The target is the catalytic domain-containing protein of a D-isomer specific 2-hydroxyacid dehydrogenase from the bacterial candidate phyla, and the sequence used here may be just one domain of it.

Target sequence: MAKPSPKTQIKLKVRIPRIIMDIRDADPTLLEKLEPGLETLDARIKVIGEGAETLPHVFSLEEAMEEADIWVVFSNKRPKDLKDIVMAGIVPVMLEGLHPAAENYNPSEESGNAFLFPRLSVWYIYGSLVRAIENFGFTYDWKTLTEHGKELAV

The site is mostly helical, with a few loop residues around it. An 87-residue minibinder faces it with its second and third helices.

Starting binder: MEELREKIKKLLEVLEEFVPDPEVKELYEYVKTIYEKNPDISRSDLSGIRKSVRFFLEVYGLDPDDPEEARLYRALQEFASLDDEYR

The two are predicted to dock like this:
Amino acid sequence: MAKPSPKTQIKLKVRIPRIIMDIRDADPTLLEKLEPGLETLDARIKVIGEGAETLPHVFSLEEAMEEADIWVVFSNKRPKDLKDIVMAGIVPVMLEGLHPAAENYNPSEESGNAFLFPRLSVWYIYGSLVRAIENFGFTYDWKTLTEHGKELAV
Amino acid sequence: MEELREKIKKLLEVLEEFVPDPEVKELYEYVKTIYEKNPDISRSDLSGIRKSVRFFLEVYGLDPDDPEEARLYRALQEFASLDDEYR
């Protein structure tokens, strides 16, 4: 009955992305409208800012940045801490035009430094969020994306 | 073969018929933006569209027995059920 040989193949634990929904300086209604669509996403989601109280919150910026892979900006204003976010290796999902160096990720060319949406609306944000989650599973490409993200630290 | 782009184009044609509805208009504009800006639709772009369509179906309650809504419902349902062949 004994099986002396070790397993030759180990099933790796799949890590899901940790996502911060940043509604500081934003109308929480957009995130609240997204909530039904979030249930099907393979991600851990926490909120920073006031509103969307049905979702788990994080209450310090430092804690949020230690636990984040993806940072979704709901504001039409550049976060004051965007530099710190990208230098920590966190990838923004944000409105086009908030940073002049921001470039939407293009996996075919291995270019870009963020996931950009052209309008603050449910579908554009949700679509970009799904793109970010899907691309997180490609570890090599994700590392390149986080390195390019440092372009946003200026 | 551009089977994926053709399916997205057909979805856009149906969505466009319902654009006077503001909620359909927003979905239409999102899908159209992806279609027009990307000659090659990436896997993650497809996933974004599929999941957005599924989300729309779950939230906006189309009636498949209403003659006006049935065409939109079927187009959305067929697109949401596209699968693995576009990895």
């Amino acid at each position: 009955m004994a099986k002396p040989s070790p397993k030759t193949q180990i099933k790796l634990k799949v890590r899901i992305p940790r996502i911060i929904m940043d509604i500081r300086d934003a109308d929480p209604t957009l995130l609240e409208k997204l909530e039904p669509g979030l249930e099907t996403l393979d991600a851990r989601i926490k909120v920073i800012g006031e509103g969307a109280e049905t979702l788990p919150h994080v209450f310090s910026l430092e804690e949020a940045m230690e636990e984040a892979d993806i940072w979704v900006v709901f504001s039409n204003k550049r976060p004051k801490d965007l530099k710190d976010i990208v230098m920590a290796g966190i990838v923004p999902v944000m409105l086009e035009g908030l940073h002049p160096a921001a470039e939407n990720y293009n996996p075919s060319e291995e270019s870009g430094n963020a996931f950009l949406f052209p309008r603050l609306s449910v579908w554009y944000i949700y679509g970009s969020l799904v793109r970010a989650i899907e691309n997180f599973g490609f570890t090599y490409d994700w590392k390149t994306l986080t390195e390019h993200g440092k372009e946003l630290a200026v | 073969m551009e089977e994926l782009r053709e399916k997205i184009k057909k979805l856009l044609e149906v969505l466009e018929e319902f654009v006077p509805d503001p909620e359909v208009k927003e979905l239409y504009e999102y899908v159209k933006t992806i279609y027009e800006k990307n000659p090659d639709i990436s896997r993650s772009d497809l996933s974004g569209i599929r999941k957005s369509v599924r989300f729309f179906l779950e939230v906006y309650g189309l009636d498949p027995d209403d003659p006006e809504e049935a065409r939109l419902y079927r187009a959305l349902q067929e697109f949401a059920s596209l699968d693995d062949e576009y990895r």

The site centres on the target's helical stretch from V122 to N135, with L34, P36 and G37 alongside. All structures and outcomes here are a model's predictions, plausible but never checked by experiment. Each mutant is compared with the parent, meaning the best design so far.

What happens with K51I, in the binder's third helix? The mutant ranks far worse. The parent's lysine lies against the target's Y126 and V130, whereas with isoleucine the model cannot place the binder reliably. Hydrophobic neighbours might seem to invite isoleucine, but a short, branched side chain probably cannot substitute for lysine's reach and charged tip.

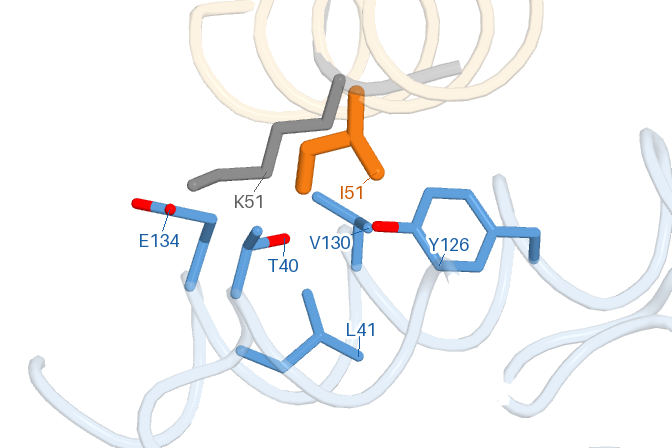
K51I laid onto the parent's pose near the target's Y126 and V130, with the old side chain gray, the new one orange and target residues blue. In every panel, a dashed line is a polar contact in that particular model; the text follows the consensus of the predictions, so the two can differ.

And if the replacement is K51R? This one ranks about level with the parent, so lysine stays. Arginine still rests on the target's V130 and trades Y126 for L41. Taken together, the two mutants suggest that this position suits a long, flexible, positive side chain.

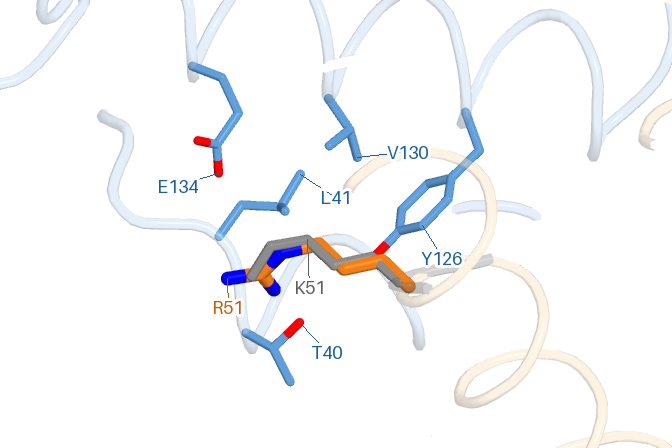
K51R with the target's L41, Y126, V130 and E134.

What does S52I do, one residue along? It ranks far worse. The binder's serine sits against the target's W123, and with isoleucine no dependable complex emerges. There is probably too little room here for a branched side chain.

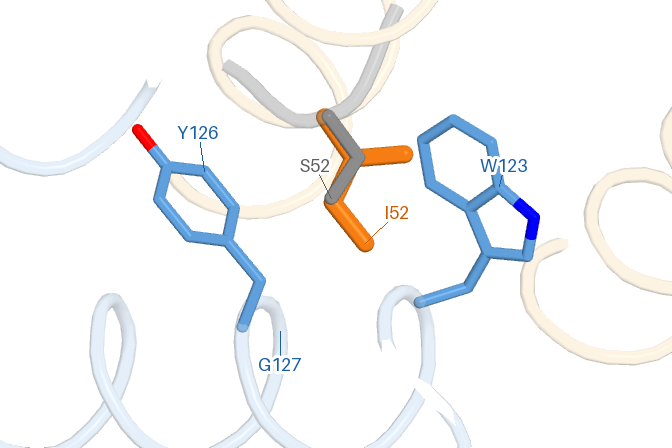
S52I beside the target's W123, Y126 and G127.

How does L27S, in the second helix, fare? Far worse than the parent is where it ranks. Leucine also leans on the target's W123, and the serine mutant has no convincing docked position. A small polar group presumably leaves too much of the tryptophan ring uncovered.

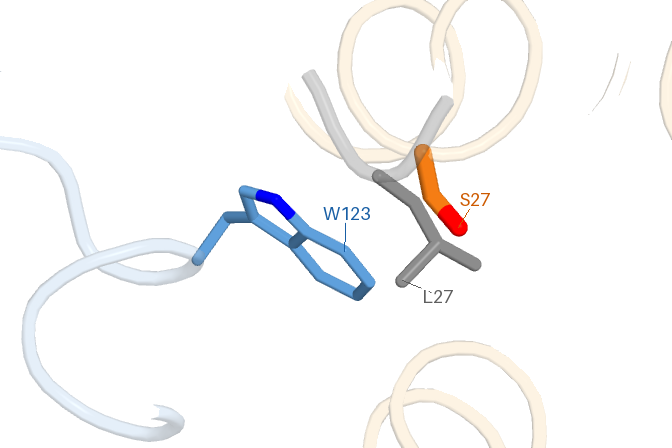
L27S and the target's W123.

Back in the third helix, what comes of S52K? The mutant ranks far worse. Serine's contact with the target's W123 gives way to an uncertain binding arrangement. Since both a branched hydrophobic residue and a flexible charged one fail here, size is the likeliest explanation.

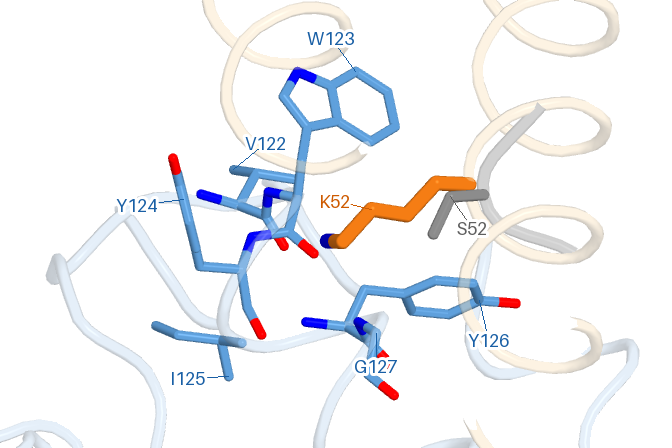
S52K laid onto the parent's pose, with the target's V122 through G127.

What about F56W? The ranking is essentially unchanged, and phenylalanine is kept. Either ring meets the target's W123. With tryptophan, the binder's E26 gains packing and a hydrogen bond to W123, and its K51 forms a salt bridge with the target's E134. However, the binder's L27 loses W123 and its F55 loses V122, so gains and losses may cancel.

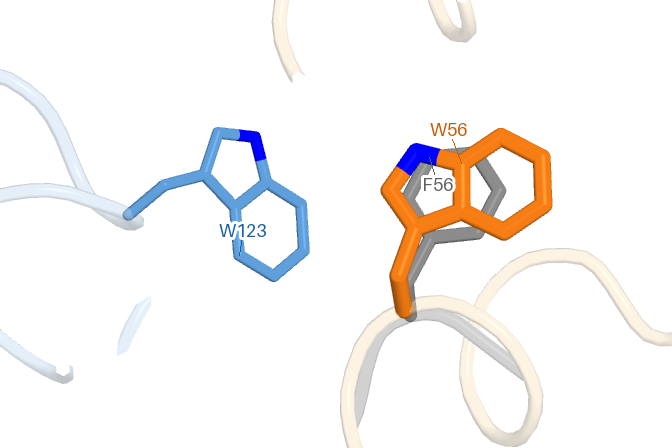
F56W next to the target's W123.

Where does V59R land? It ranks far worse than the parent. Valine only grazes the target's P36, yet with arginine the model finds no trustworthy placement. That light contact does not explain so large an effect, though crowding or repulsion from the target's nearby K33 could contribute.

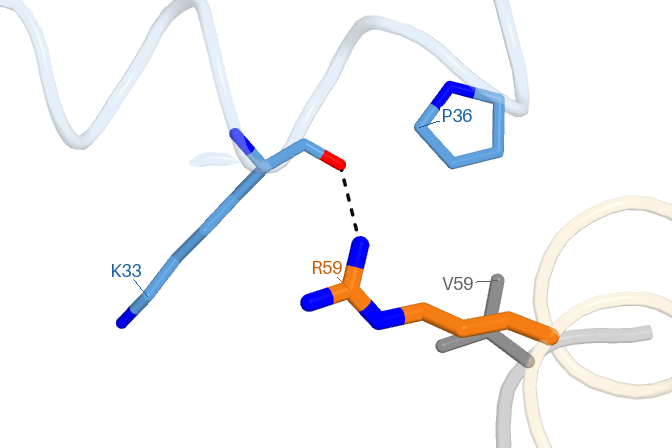
V59R with the target's K33 and P36.

What follows from S44R, at the other end of that helix? This mutant ranks far worse. The parent's serine lies against the target's R131 and hydrogen bonds to N135, while arginine leaves the docking unresolved. A bulky positive group beside R131 plausibly both crowds and repels it.

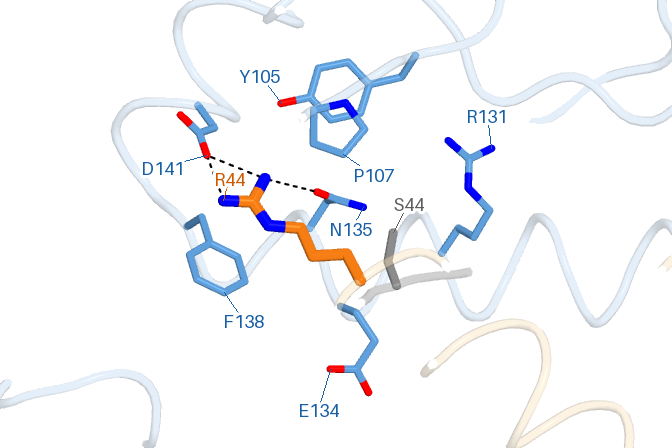
S44R among the target's P107, R131, E134 and N135.

What is the effect of L27H? The mutant ranks far better and becomes the parent. Histidine lies against the target's W123 just as leucine does, so the contacts alone do not account for the gain. Its flat ring may fit the tryptophan more closely, while supplying the bulk that serine lacks.

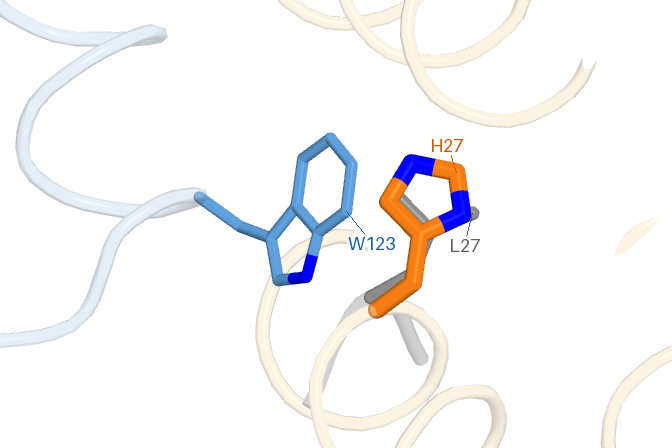
L27H alongside the target's W123.

With H27 in place, how does D45Y compare? It ranks better, and the replacement is carried forward. Aspartate forms a salt bridge with the target's R131, whereas tyrosine lies against that arginine and reaches a hydrogen bond with N104 in a target loop. The binder's S44 also gains a hydrogen bond to R131. Giving up a salt bridge can evidently pay, perhaps because an aromatic ring makes a good surface for arginine and the hydroxyl extends the interface.

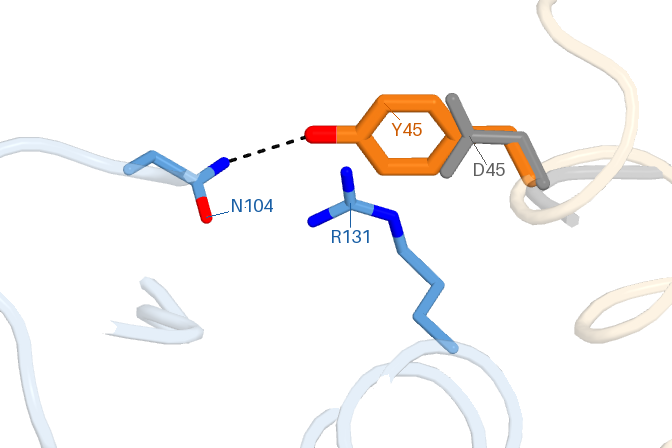
D45Y with the target's N104 and R131.

What does the model make of F55S? It ranks the mutant far worse. Phenylalanine nestles among the target's L34, P36, G37, V122, W123 and Y126, and serine retains only W123. Farther off, the binder's S44 loses its hydrogen bond to N135. The likely cause is a hydrophobic pocket left nearly empty.

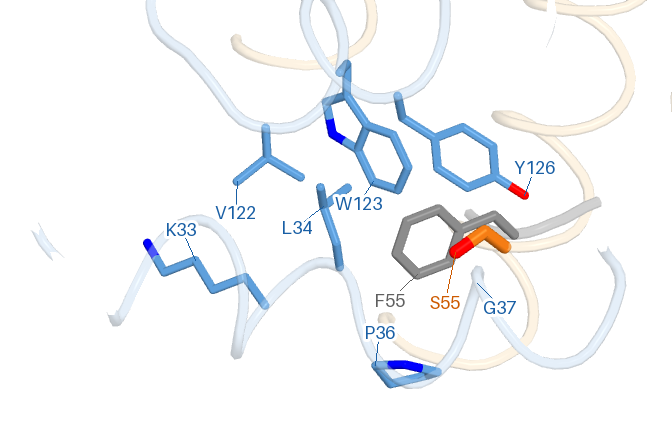
F55S amid the target's L34, P36, G37, V122, W123 and Y126.

How about V31I, in the second helix? The two designs rank about the same, and valine remains. Neither side chain has a lasting contact with the target, and the binder appears to absorb the extra carbon easily.

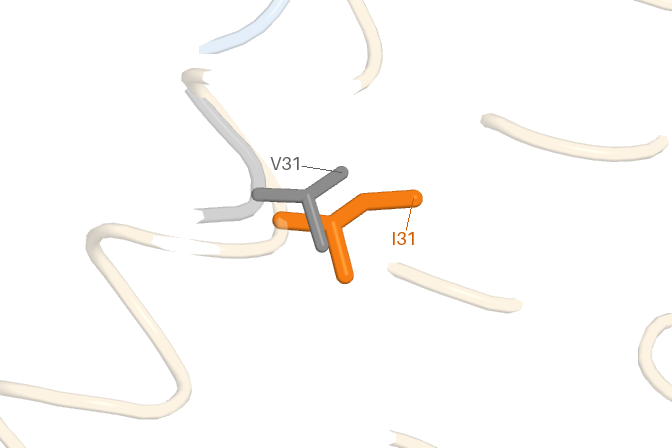
V31I, with no target residue close enough to be drawn.

And its neighbour, with Y30I? That mutant ranks far worse. The parent's tyrosine lies across the target's W123 and Y124, and isoleucine yields no reliable model of the complex. Hydrophobicity alone seems insufficient where a broad ring can span neighbouring aromatic residues.

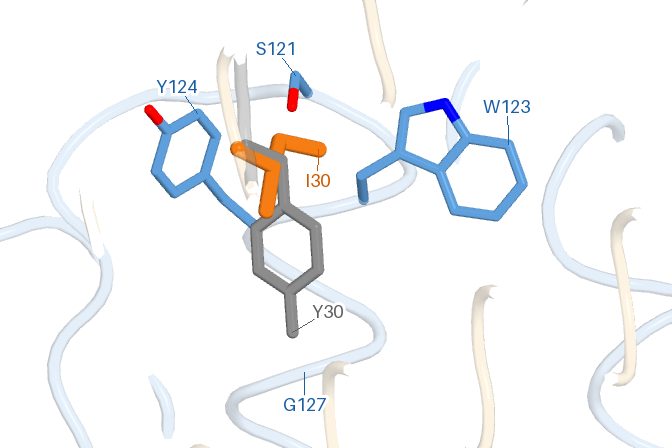
Y30I laid onto the parent's pose, near the target's S121, W123, Y124 and G127.

What happens with S44D? It ranks better and takes over as the parent. Serine by now hydrogen bonds to the target's R131 and N135. Aspartate keeps the bond to N135 and the packing against R131, and pairs with the arginine in a salt bridge. Set beside S44R, this suggests a preference for a compact negative group. R131 now has both an acid, the binder's D44, and a ring, its Y45.

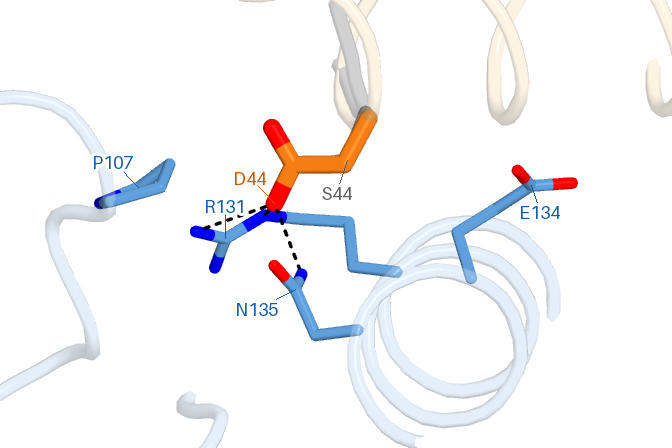
S44D with the target's P107, R131, E134 and N135.

Next door, what does R43H bring? The ranking hardly moves, so arginine is retained. Neither residue engages the target consistently, which may be why removing the positive charge matters so little.

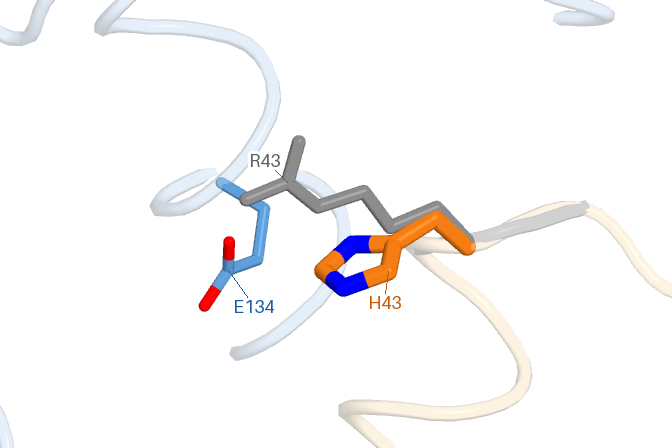
R43H and the target's E134.

Where does I34V, in the binder's second helix, rank? It comes out roughly even with the parent, which keeps isoleucine. Neither side chain stays in touch with the target, and losing one carbon apparently leaves the binding face undisturbed.

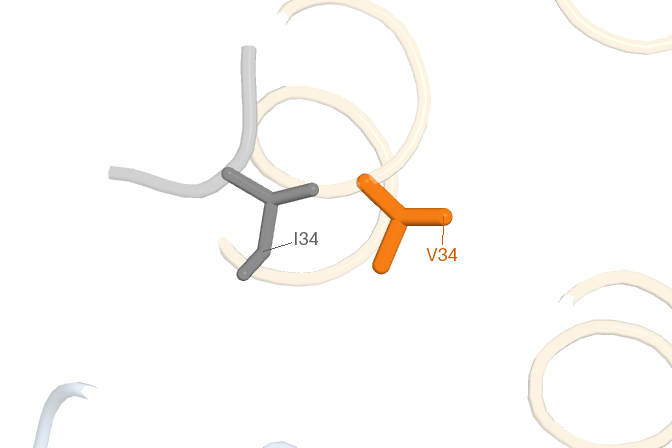
I34V, with no target residue near enough to appear.

What results from F55K? The mutant ranks worse. Lysine keeps phenylalanine's contacts with the target's L34, W123 and Y126, loses G37 and V122, and hydrogen bonds to the backbone of K33, L34 and P36. The binder's K51 and S52 also come against Y126. The long chain and new bonds may explain why the setback is milder than with serine, but they do not seem to make up for a ring filling the pocket.

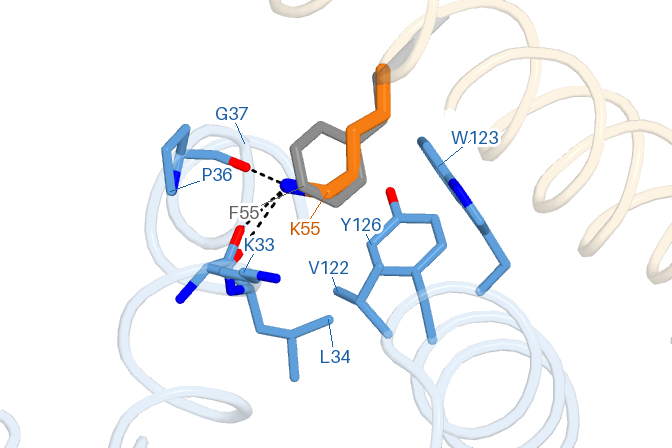
F55K with the target's K33, L34, P36, G37, V122, W123 and Y126.

And what of E26G? It ranks much like the parent, and glutamate stays. Glutamate rests on the target's W123, while glycine only brushes it, and the binder's D44 picks up packing against N135. This particular contact with the tryptophan appears dispensable.

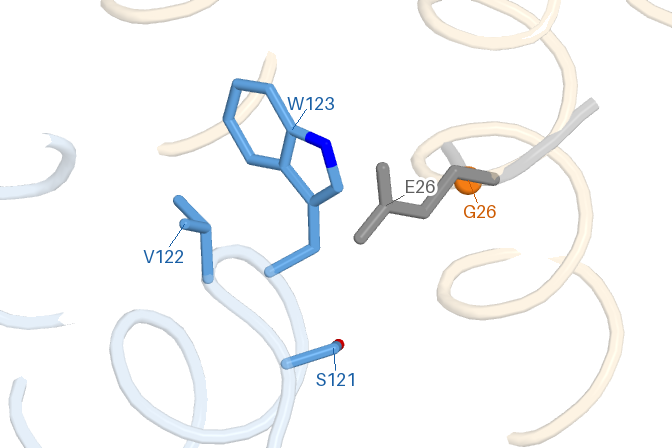
E26G near the target's S121, V122 and W123.

The best design overall therefore carries L27H, D45Y and S44D. It ranks far better than the start, and its interface is predicted with confidence.

Final binder: MEELREKIKKLLEVLEEFVPDPEVKEHYEYVKTIYEKNPDISRDYLSGIRKSVRFFLEVYGLDPDDPEEARLYRALQEFASLDDEYR

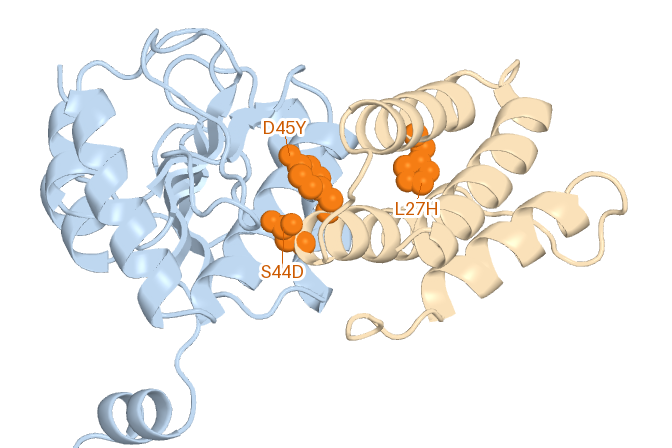
The whole final complex, with the target pale blue, the binder pale orange and the side chains that differ from the start as orange spheres.

So what does this target want from a binder? The predictions favor surrounding its W123 with rings: histidine at binder position 27, tyrosine at 30, and phenylalanine or tryptophan at 56, with a small serine at 52. They favor phenylalanine at 55 to fill the pocket between the target's L34, P36 and Y126. Around the target's R131, they favor aspartate at 44 and tyrosine at 45, which also reach N135 and N104. Position 51 suits lysine or arginine lying along V130. The binder's E29 and T33 hydrogen bond to Y124, and its S47 to E134, though no mutant tests these.

The replacements to avoid, by the same predictions, are larger side chains at 52, arginine at 44 or 59, serine at 27, isoleucine at 30 or 51, and loss of the ring at 55. Binder positions 26, 31, 34 and 43 tolerate the replacements tried, with no predicted gain.